Side-chain swaps in a minibinder for pyridoxamine 5-phosphate oxidase

The target is pyridoxamine 5-phosphate oxidase from Bacteroidales, possibly a single domain: MEKALAFLKEHTTVALATVENDSPKIRVFQIMKQEGTVFYFATNPKKEIYSQLQQNRHVEFLVMDGNISVRVAGEASLQVADDVAQEIYRNNPVLHRFHNTYRTIAYFSIVAEKIDYYDLGTSPITFESYSLI

The starting binder has 92 residues: RIEVDVDDVILVIGEDPDDPDYYLARLYVRHEGEEHEIQAFQLRKSRDLTYENLARRILAALAVQFGADPDDFDPEQIEIARRLARAVLRAQ

A model of the two together, with the target as the first chain:
């Protein structure tokens, strides 16, 4: 699992999937903070993803670079502690450019339940799956 | 090498040292007098330097910070991307 977490620290732009009325929706997101197997994101409360997460917390994200891919399945929460939200705002200057206060941002976390790691560059091909629940 | 600045969003485009068919674009925001890189992406030299392709690539790079859903872009980010694209083309 350490290889997967290290890969995610180096490759923070991920494809993130949510559910809307039994249909998948996917878009690209920037991880704003990683704390072990908890991942934090920022969005605008007017975006469609905000209502999608309110109605269905099941999410998955994936990132690939070269032969290596990591996939995280878990559950999202819109309940991010105020001090964590302030830390994310303070540490990510892009948030200041588009929001004058951390309070206008919709933060969410994803708690990983399963992490998959694959490397197509090994012989045999590497596939490791880590269940956290 | 091109550098343009629209309201403290800065785009720097230069040669990609690892891939001769591409430029490397780096996107920054200026905050408290310092420039912070927020995204990098490649531009194909012969195909991506049109207004439409450039604006689209810049917009995607800005939008990933808050979720880059193709049907749900922020109007402010759209305008910044369009202004940056125009500035790049004027600088050629």

The site spans the target's strand residues Arg27 to Gln30, Met32, Ala42 and Thr43, the neighbouring Asn44, Lys47 and Glu48, and a mostly helical stretch from Pro93 to His99. All structures and outcomes here are computed, not measured. Each trial alters the parent, the best design so far. Swapped residues always belong to the binder, and their contact partners to the target.

1. Would His31→Asn, Val64→Leu, Asp69→Asn and Phe73→Asp disrupt binding? His31 touches the target's Pro93 and His96, Val64 touches Thr13 and Val28, Asp69 rests on Arg27, and Phe73 grazes Lys47. Prediction: Yes, binding weakens, and the parent stays. Leu64 keeps valine's contacts and Asn31 hydrogen-bonds to the Pro93 backbone, but Asn69 only brushes Arg27. Losing a negative charge beside that arginine may contribute.

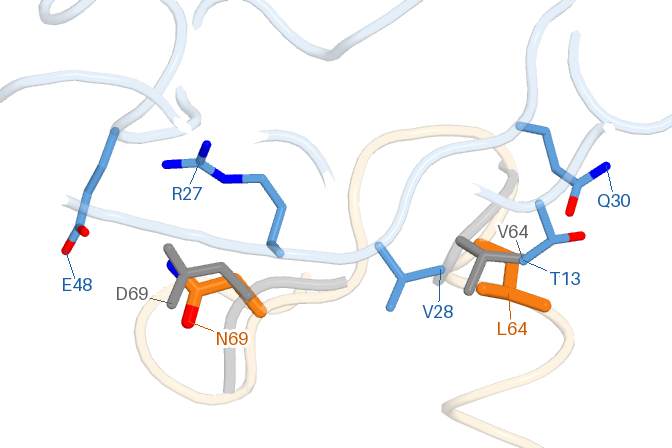
Val64→Leu and Asp69→Asn near the target's Thr13, Arg27, Val28 and Glu48, with old side chains gray, new ones orange and target residues blue. Throughout, dashed lines are the polar contacts of just the one model drawn; only those that persist from model to model count as bonds in the text.

2. Do Gln65→Leu, Phe66→Leu, Gly67→Trp and Gln77→Trp make a weaker binder? Gln65 meets the target's Gln30 and Val94; Phe66 lies against Thr43, Leu95, Phe98 and His99; Gly67's backbone bonds to Lys47; and Gln77 touches Phe98. Prediction: Yes, far weaker, so none is kept. The binder cannot be placed reliably. Tryptophan may be too bulky for the loop at 67, though no swap is isolated.

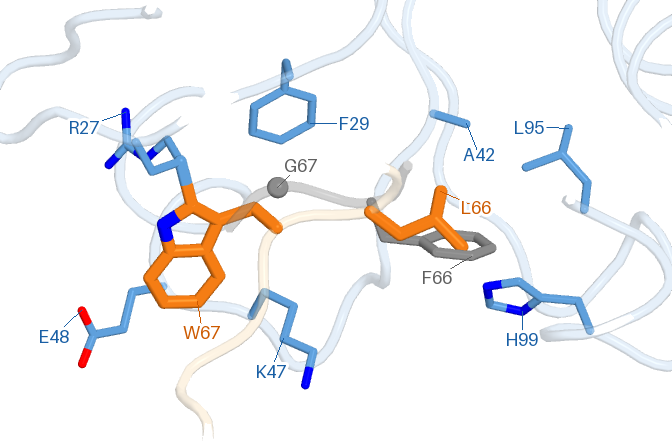
Phe66→Leu and Gly67→Trp near the target's Phe29, Lys47, Leu95 and His99.

3. Are Phe66→Thr, Asp69→Glu, Asp72→Gln and Phe73→Thr harmful or helpful? Phe66 reaches the target's Leu95, Phe98 and His99, Asp69 touches Arg27, Asp72 meets Lys47 and Glu48, and Phe73 skims Lys47. Prediction: Neither; roughly neutral, and the parent stays. Thr66 gives up those ring contacts but hydrogen-bonds to Lys47, while Glu69 forms a salt bridge with Arg27. Polar gains may offset lost packing.

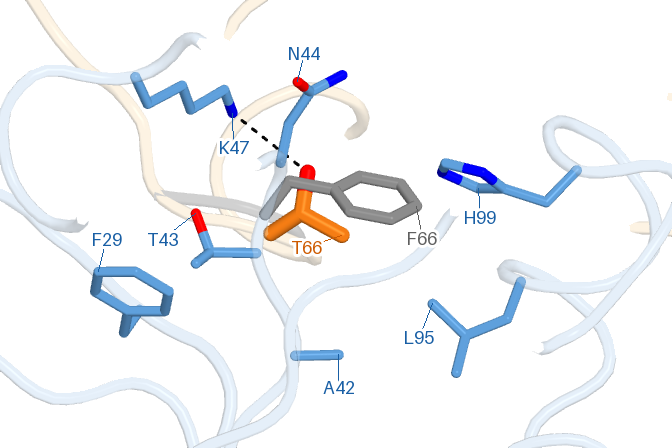
Phe66→Thr among the target's Ala42, Thr43, Lys47, Leu95 and His99.

4. What's the verdict on Phe66→Leu with Ala68→Gly? Phe66 sits among the target's Thr43, Leu95, Phe98 and His99, and Ala68 pairs backbones with Val28. Prediction: Unfavourable, with weaker binding; both are dropped. Leu66 touches Ala42, Thr43 and Leu95 but misses Phe98 and His99. Gly68 keeps the backbone bond, yet may loosen the loop.

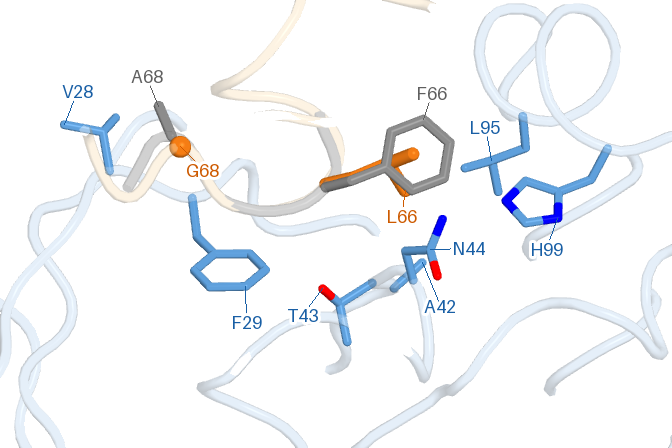
Phe66→Leu and Ala68→Gly near the target's Val28, Thr43, Leu95 and His99.

5. True or false: with Val64→Ile, the binder binds less well than the parent. Val64 contacts the target's Thr13 and Val28 and pairs backbones with Gln30. Prediction: False; it binds about as well, and valine stays. Ile64 loses Thr13 but keeps the rest, suggesting that the Thr13 contact matters little.

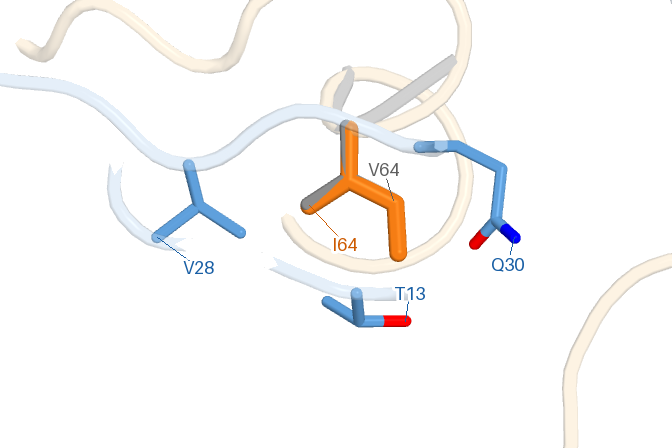
Val64→Ile beside the target's Thr13, Val28 and Gln30.

6. Would Leu62→Glu, Phe66→Val, Asp72→Gly and Glu76→Asp disrupt binding? Leu62 grazes the target's Phe98, Phe66 leans on it, Asp72 meets Lys47 and Glu48, and Glu76 forms a salt bridge with Arg97. Prediction: Yes, severely, and the parent stands. No dependable binding arrangement emerges. Adding charge and removing a ring near Phe98 could spoil a hydrophobic patch.

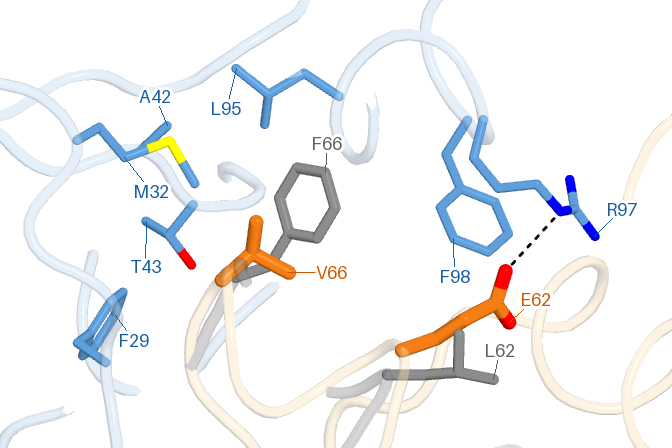
Phe66→Val and Leu62→Glu near the target's Leu95, Arg97 and Phe98.

7. Do Val9→Ala, Asp69→Arg, Asp72→Glu and Gln77→Ser weaken binding? The original residues touch the target's Arg97, Arg27, Lys47 and Phe98, respectively. Prediction: Yes, greatly; all are discarded. The binder's position becomes uncertain. Arg69 might repel Arg27, while the shorter side chains at 9 and 77 may sacrifice packing.

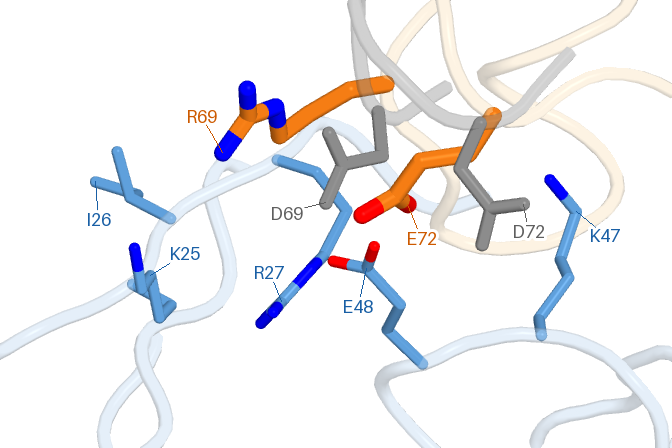
Asp72→Glu and Asp69→Arg, laid onto the parent's pose near the target's Arg27, Lys47 and Glu48.

8. Is Gln65→Phe with Asp72→Arg harmful or helpful? Gln65 touches the target's Gln30 and Val94, and Asp72 lies against Lys47 and Glu48. Prediction: Harmful, so the parent stays. Phe65 adds contact with Met32, but Arg72 retains only a backbone bond to Lys47, and the binder's Asp69 leaves Arg27. A positive charge beside Lys47 may unsettle this loop.

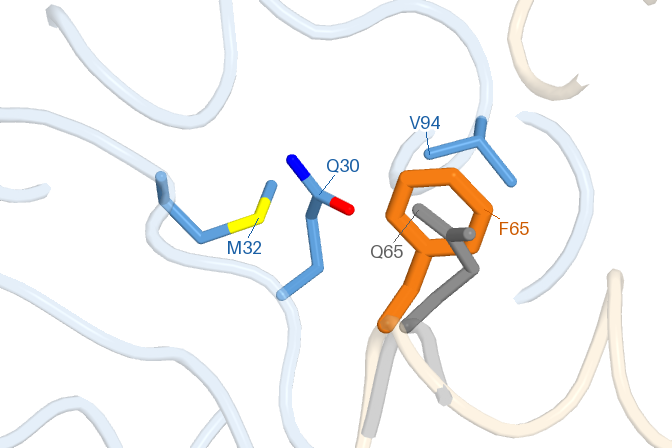
Gln65→Phe beside the target's Gln30, Met32 and Val94.

9. What's the verdict on Ala60→Phe with Val64→Ser? Ala60 has no lasting target contact, while Val64 touches the target's Thr13 and Val28. Prediction: Favourable: binding improves, and both enter the parent. Phe60 reaches Val28, and Ser64 keeps its Val28 contact and backbone bond to Gln30. The ring probably adds hydrophobic packing, perhaps using room that serine frees, but the swaps cannot be credited separately.

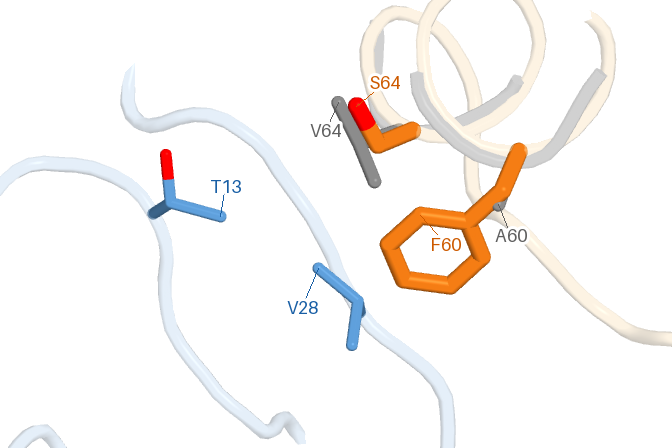
Val64→Ser and Ala60→Phe near the target's Thr13 and Val28.

10. True or false: with Arg1→Met, Asp8→Gly, Asp74→Glu and Gln92→Arg, binding falls below the parent's. None of these loop residues touches the target consistently. Prediction: False; it binds better, and all four carry forward. Only Glu74 gains a partner, the target's Asn44. Its longer reach may help, though the others could act indirectly.

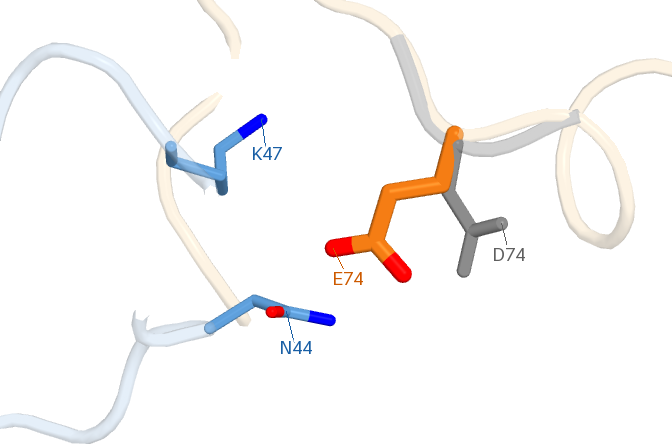
Asp74→Glu near the target's Asn44 and Lys47.

11. Would Val29→Ala, Ala68→Gly, Glu74→Lys and Glu76→Arg disrupt binding? Val29 nestles against the target's Pro93, Val94 and Arg97; Ala68 bonds to Val28; Glu74 touches Asn44; and Glu76 pairs with Arg97. Prediction: Yes, badly, and none is kept. The complex has no trustworthy geometry. Likely costs include lost packing at 29 and repulsion between Arg76 and the target's Arg97.

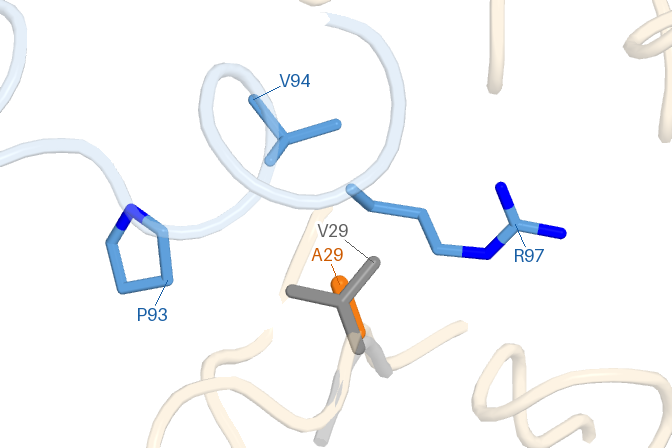
Val29→Ala, laid onto the parent's pose beside the target's Pro93, Val94 and Arg97.

12. Do Gln39→Lys, Gln65→Glu, Ala68→Glu and Asp69→Ala make a weaker binder? In this parent, Gln39 has no stable contact, Gln65 touches the target's Val94, Ala68 bonds to Val28, and Asp69 lies near Glu48. Prediction: Yes, much weaker; the parent stays. Where the binder sits is unresolved. Glutamates beside the nonpolar Val94 and Val28 may be costly to bury.

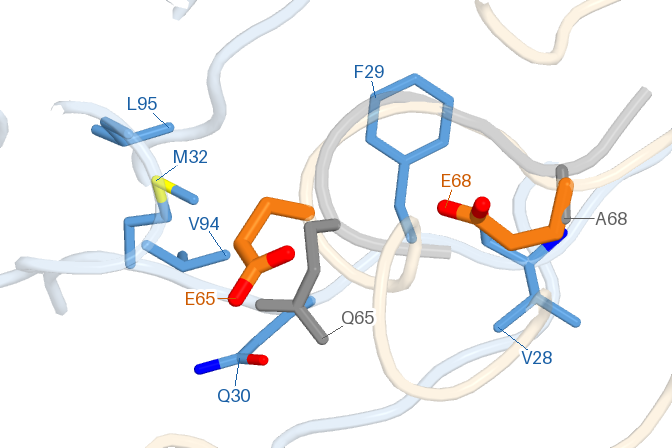
Gln65→Glu and Ala68→Glu near the target's Val28, Phe29, Met32 and Val94.

13. Is Asp7→Asn with Ala68→Gly harmful or helpful? Asp7 makes a backbone hydrogen bond to the target's Arg97, and Ala68 makes one to Val28. Prediction: Harmful; both are dropped. The two bonds survive, so the contacts don't explain the decline. Glycine's flexibility or the lost charge near Arg97 might.

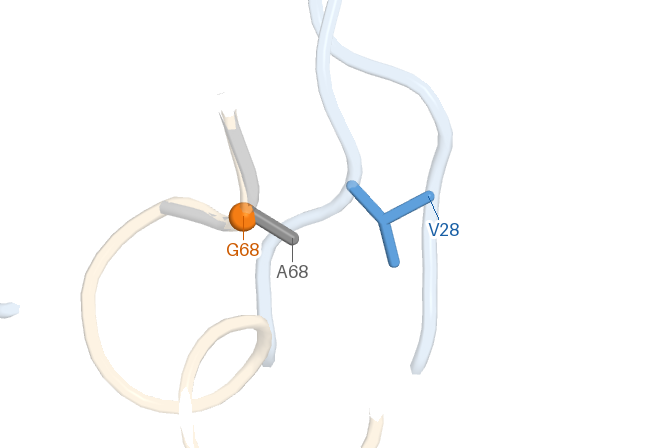
Ala68→Gly beside the target's Val28.

14. What's the verdict on Leu62→Pro with Glu76→Arg? Both original residues now touch the target's Phe98, and Glu76 also pairs with Arg97. Prediction: Very unfavourable, so the parent stands. No convincing placement is found. Proline probably distorts the binder's first helix, and arginine would turn attraction to Arg97 into repulsion.

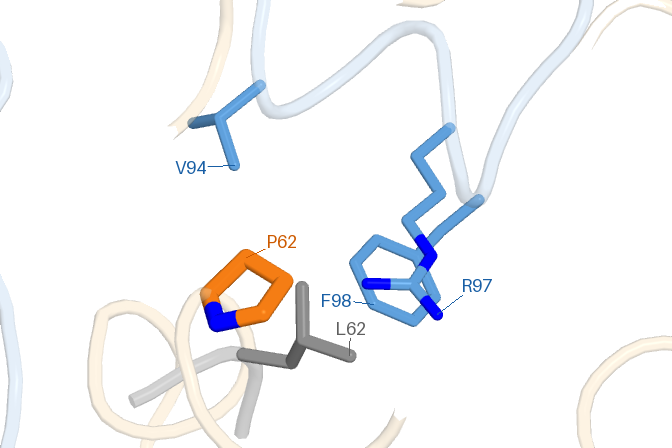
Leu62→Pro near the target's Val94, Arg97 and Phe98.

15. True or false: with Gln65→Phe alone, the binder binds less well than the parent. Here Gln65 touches only the target's Val94. Prediction: False; it binds better and becomes the parent. Phe65 spans Gln30, Met32 and Val94, and the binder's Ser64 gains a hydrogen bond to Gln30. The ring likely covers this largely nonpolar surface more fully. That points to Asp72→Arg as the liability in trial 8, although the parent differed.

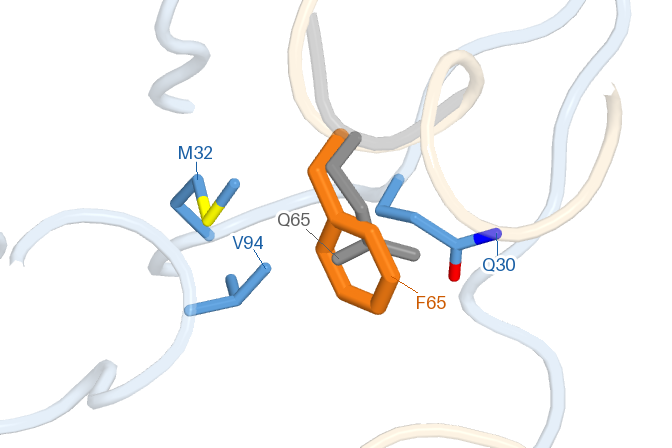
Gln65→Phe against the target's Gln30, Met32 and Val94.

16. Would Ile38→Phe, Ser64→Gln, Asp69→His and Gln77→Gly disrupt binding? Ile38 touches the target's Val94, Ser64 bonds to Gln30, Asp69 rests on Arg27, and Gln77 meets Phe98. Prediction: Yes, heavily; all are rejected. The binder finds no well-defined seat. Larger residues at 38 and 64 may crowd the interface, and glycine may destabilise the second helix.

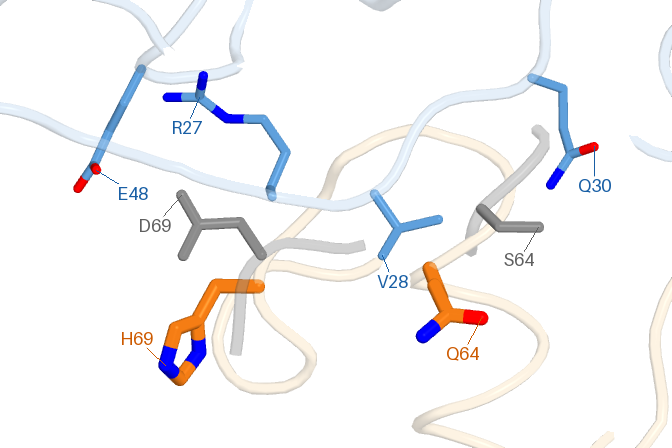
Ser64→Gln and Asp69→His near the target's Arg27, Val28, Gln30 and Glu48.

The best design comes from trial 15 and is predicted to bind far better than the start, with a confidently modelled interface. It carries Arg1→Met, Asp8→Gly, Ala60→Phe, Val64→Ser, Gln65→Phe, Asp74→Glu and Gln92→Arg.

Its sequence is: MIEVDVDGVILVIGEDPDDPDYYLARLYVRHEGEEHEIQAFQLRKSRDLTYENLARRILFALASFFGADPDDFEPEQIEIARRLARAVLRAR

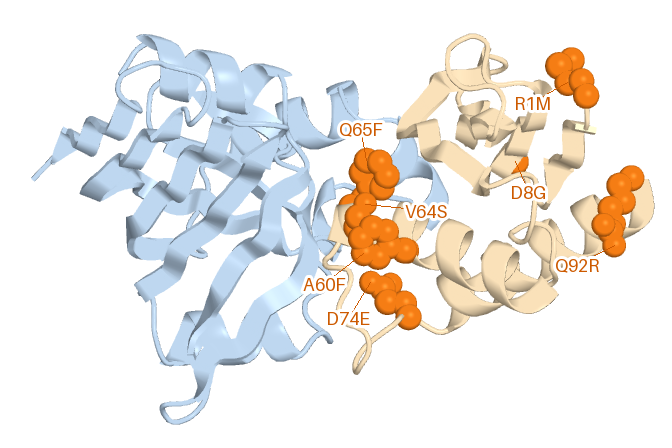
The whole final complex, with the target pale blue, the binder pale orange and side chains changed from the start as orange spheres.

What does this target want? The predictions favour aromatic side chains at binder position 65, against the target's Met32 and Val94, and at 60, against Val28, the latter paired with serine at 64. Only Phe65 improves the prediction in isolation. The binder's Val29 and Ile38 cover the target's Val94, while Leu62, Phe66, Gln77 and Ile80 gather around Phe98. Threonine at 66 is tolerated alongside other polar swaps.

Backbone hydrogen bonds from binder positions 64 and 66 to 68 anchor the modelled interface. Around them, the predictions favour acidic side chains: Asp69 by the target's Arg27, Asp72 by Lys47, Glu74 by Asn44 and Glu76 by Arg97. They argue against arginine at 69, 72 or 76, glycine at 68, bulk at 67, and proline or charge at 62, though each warning rests on trials combining several swaps.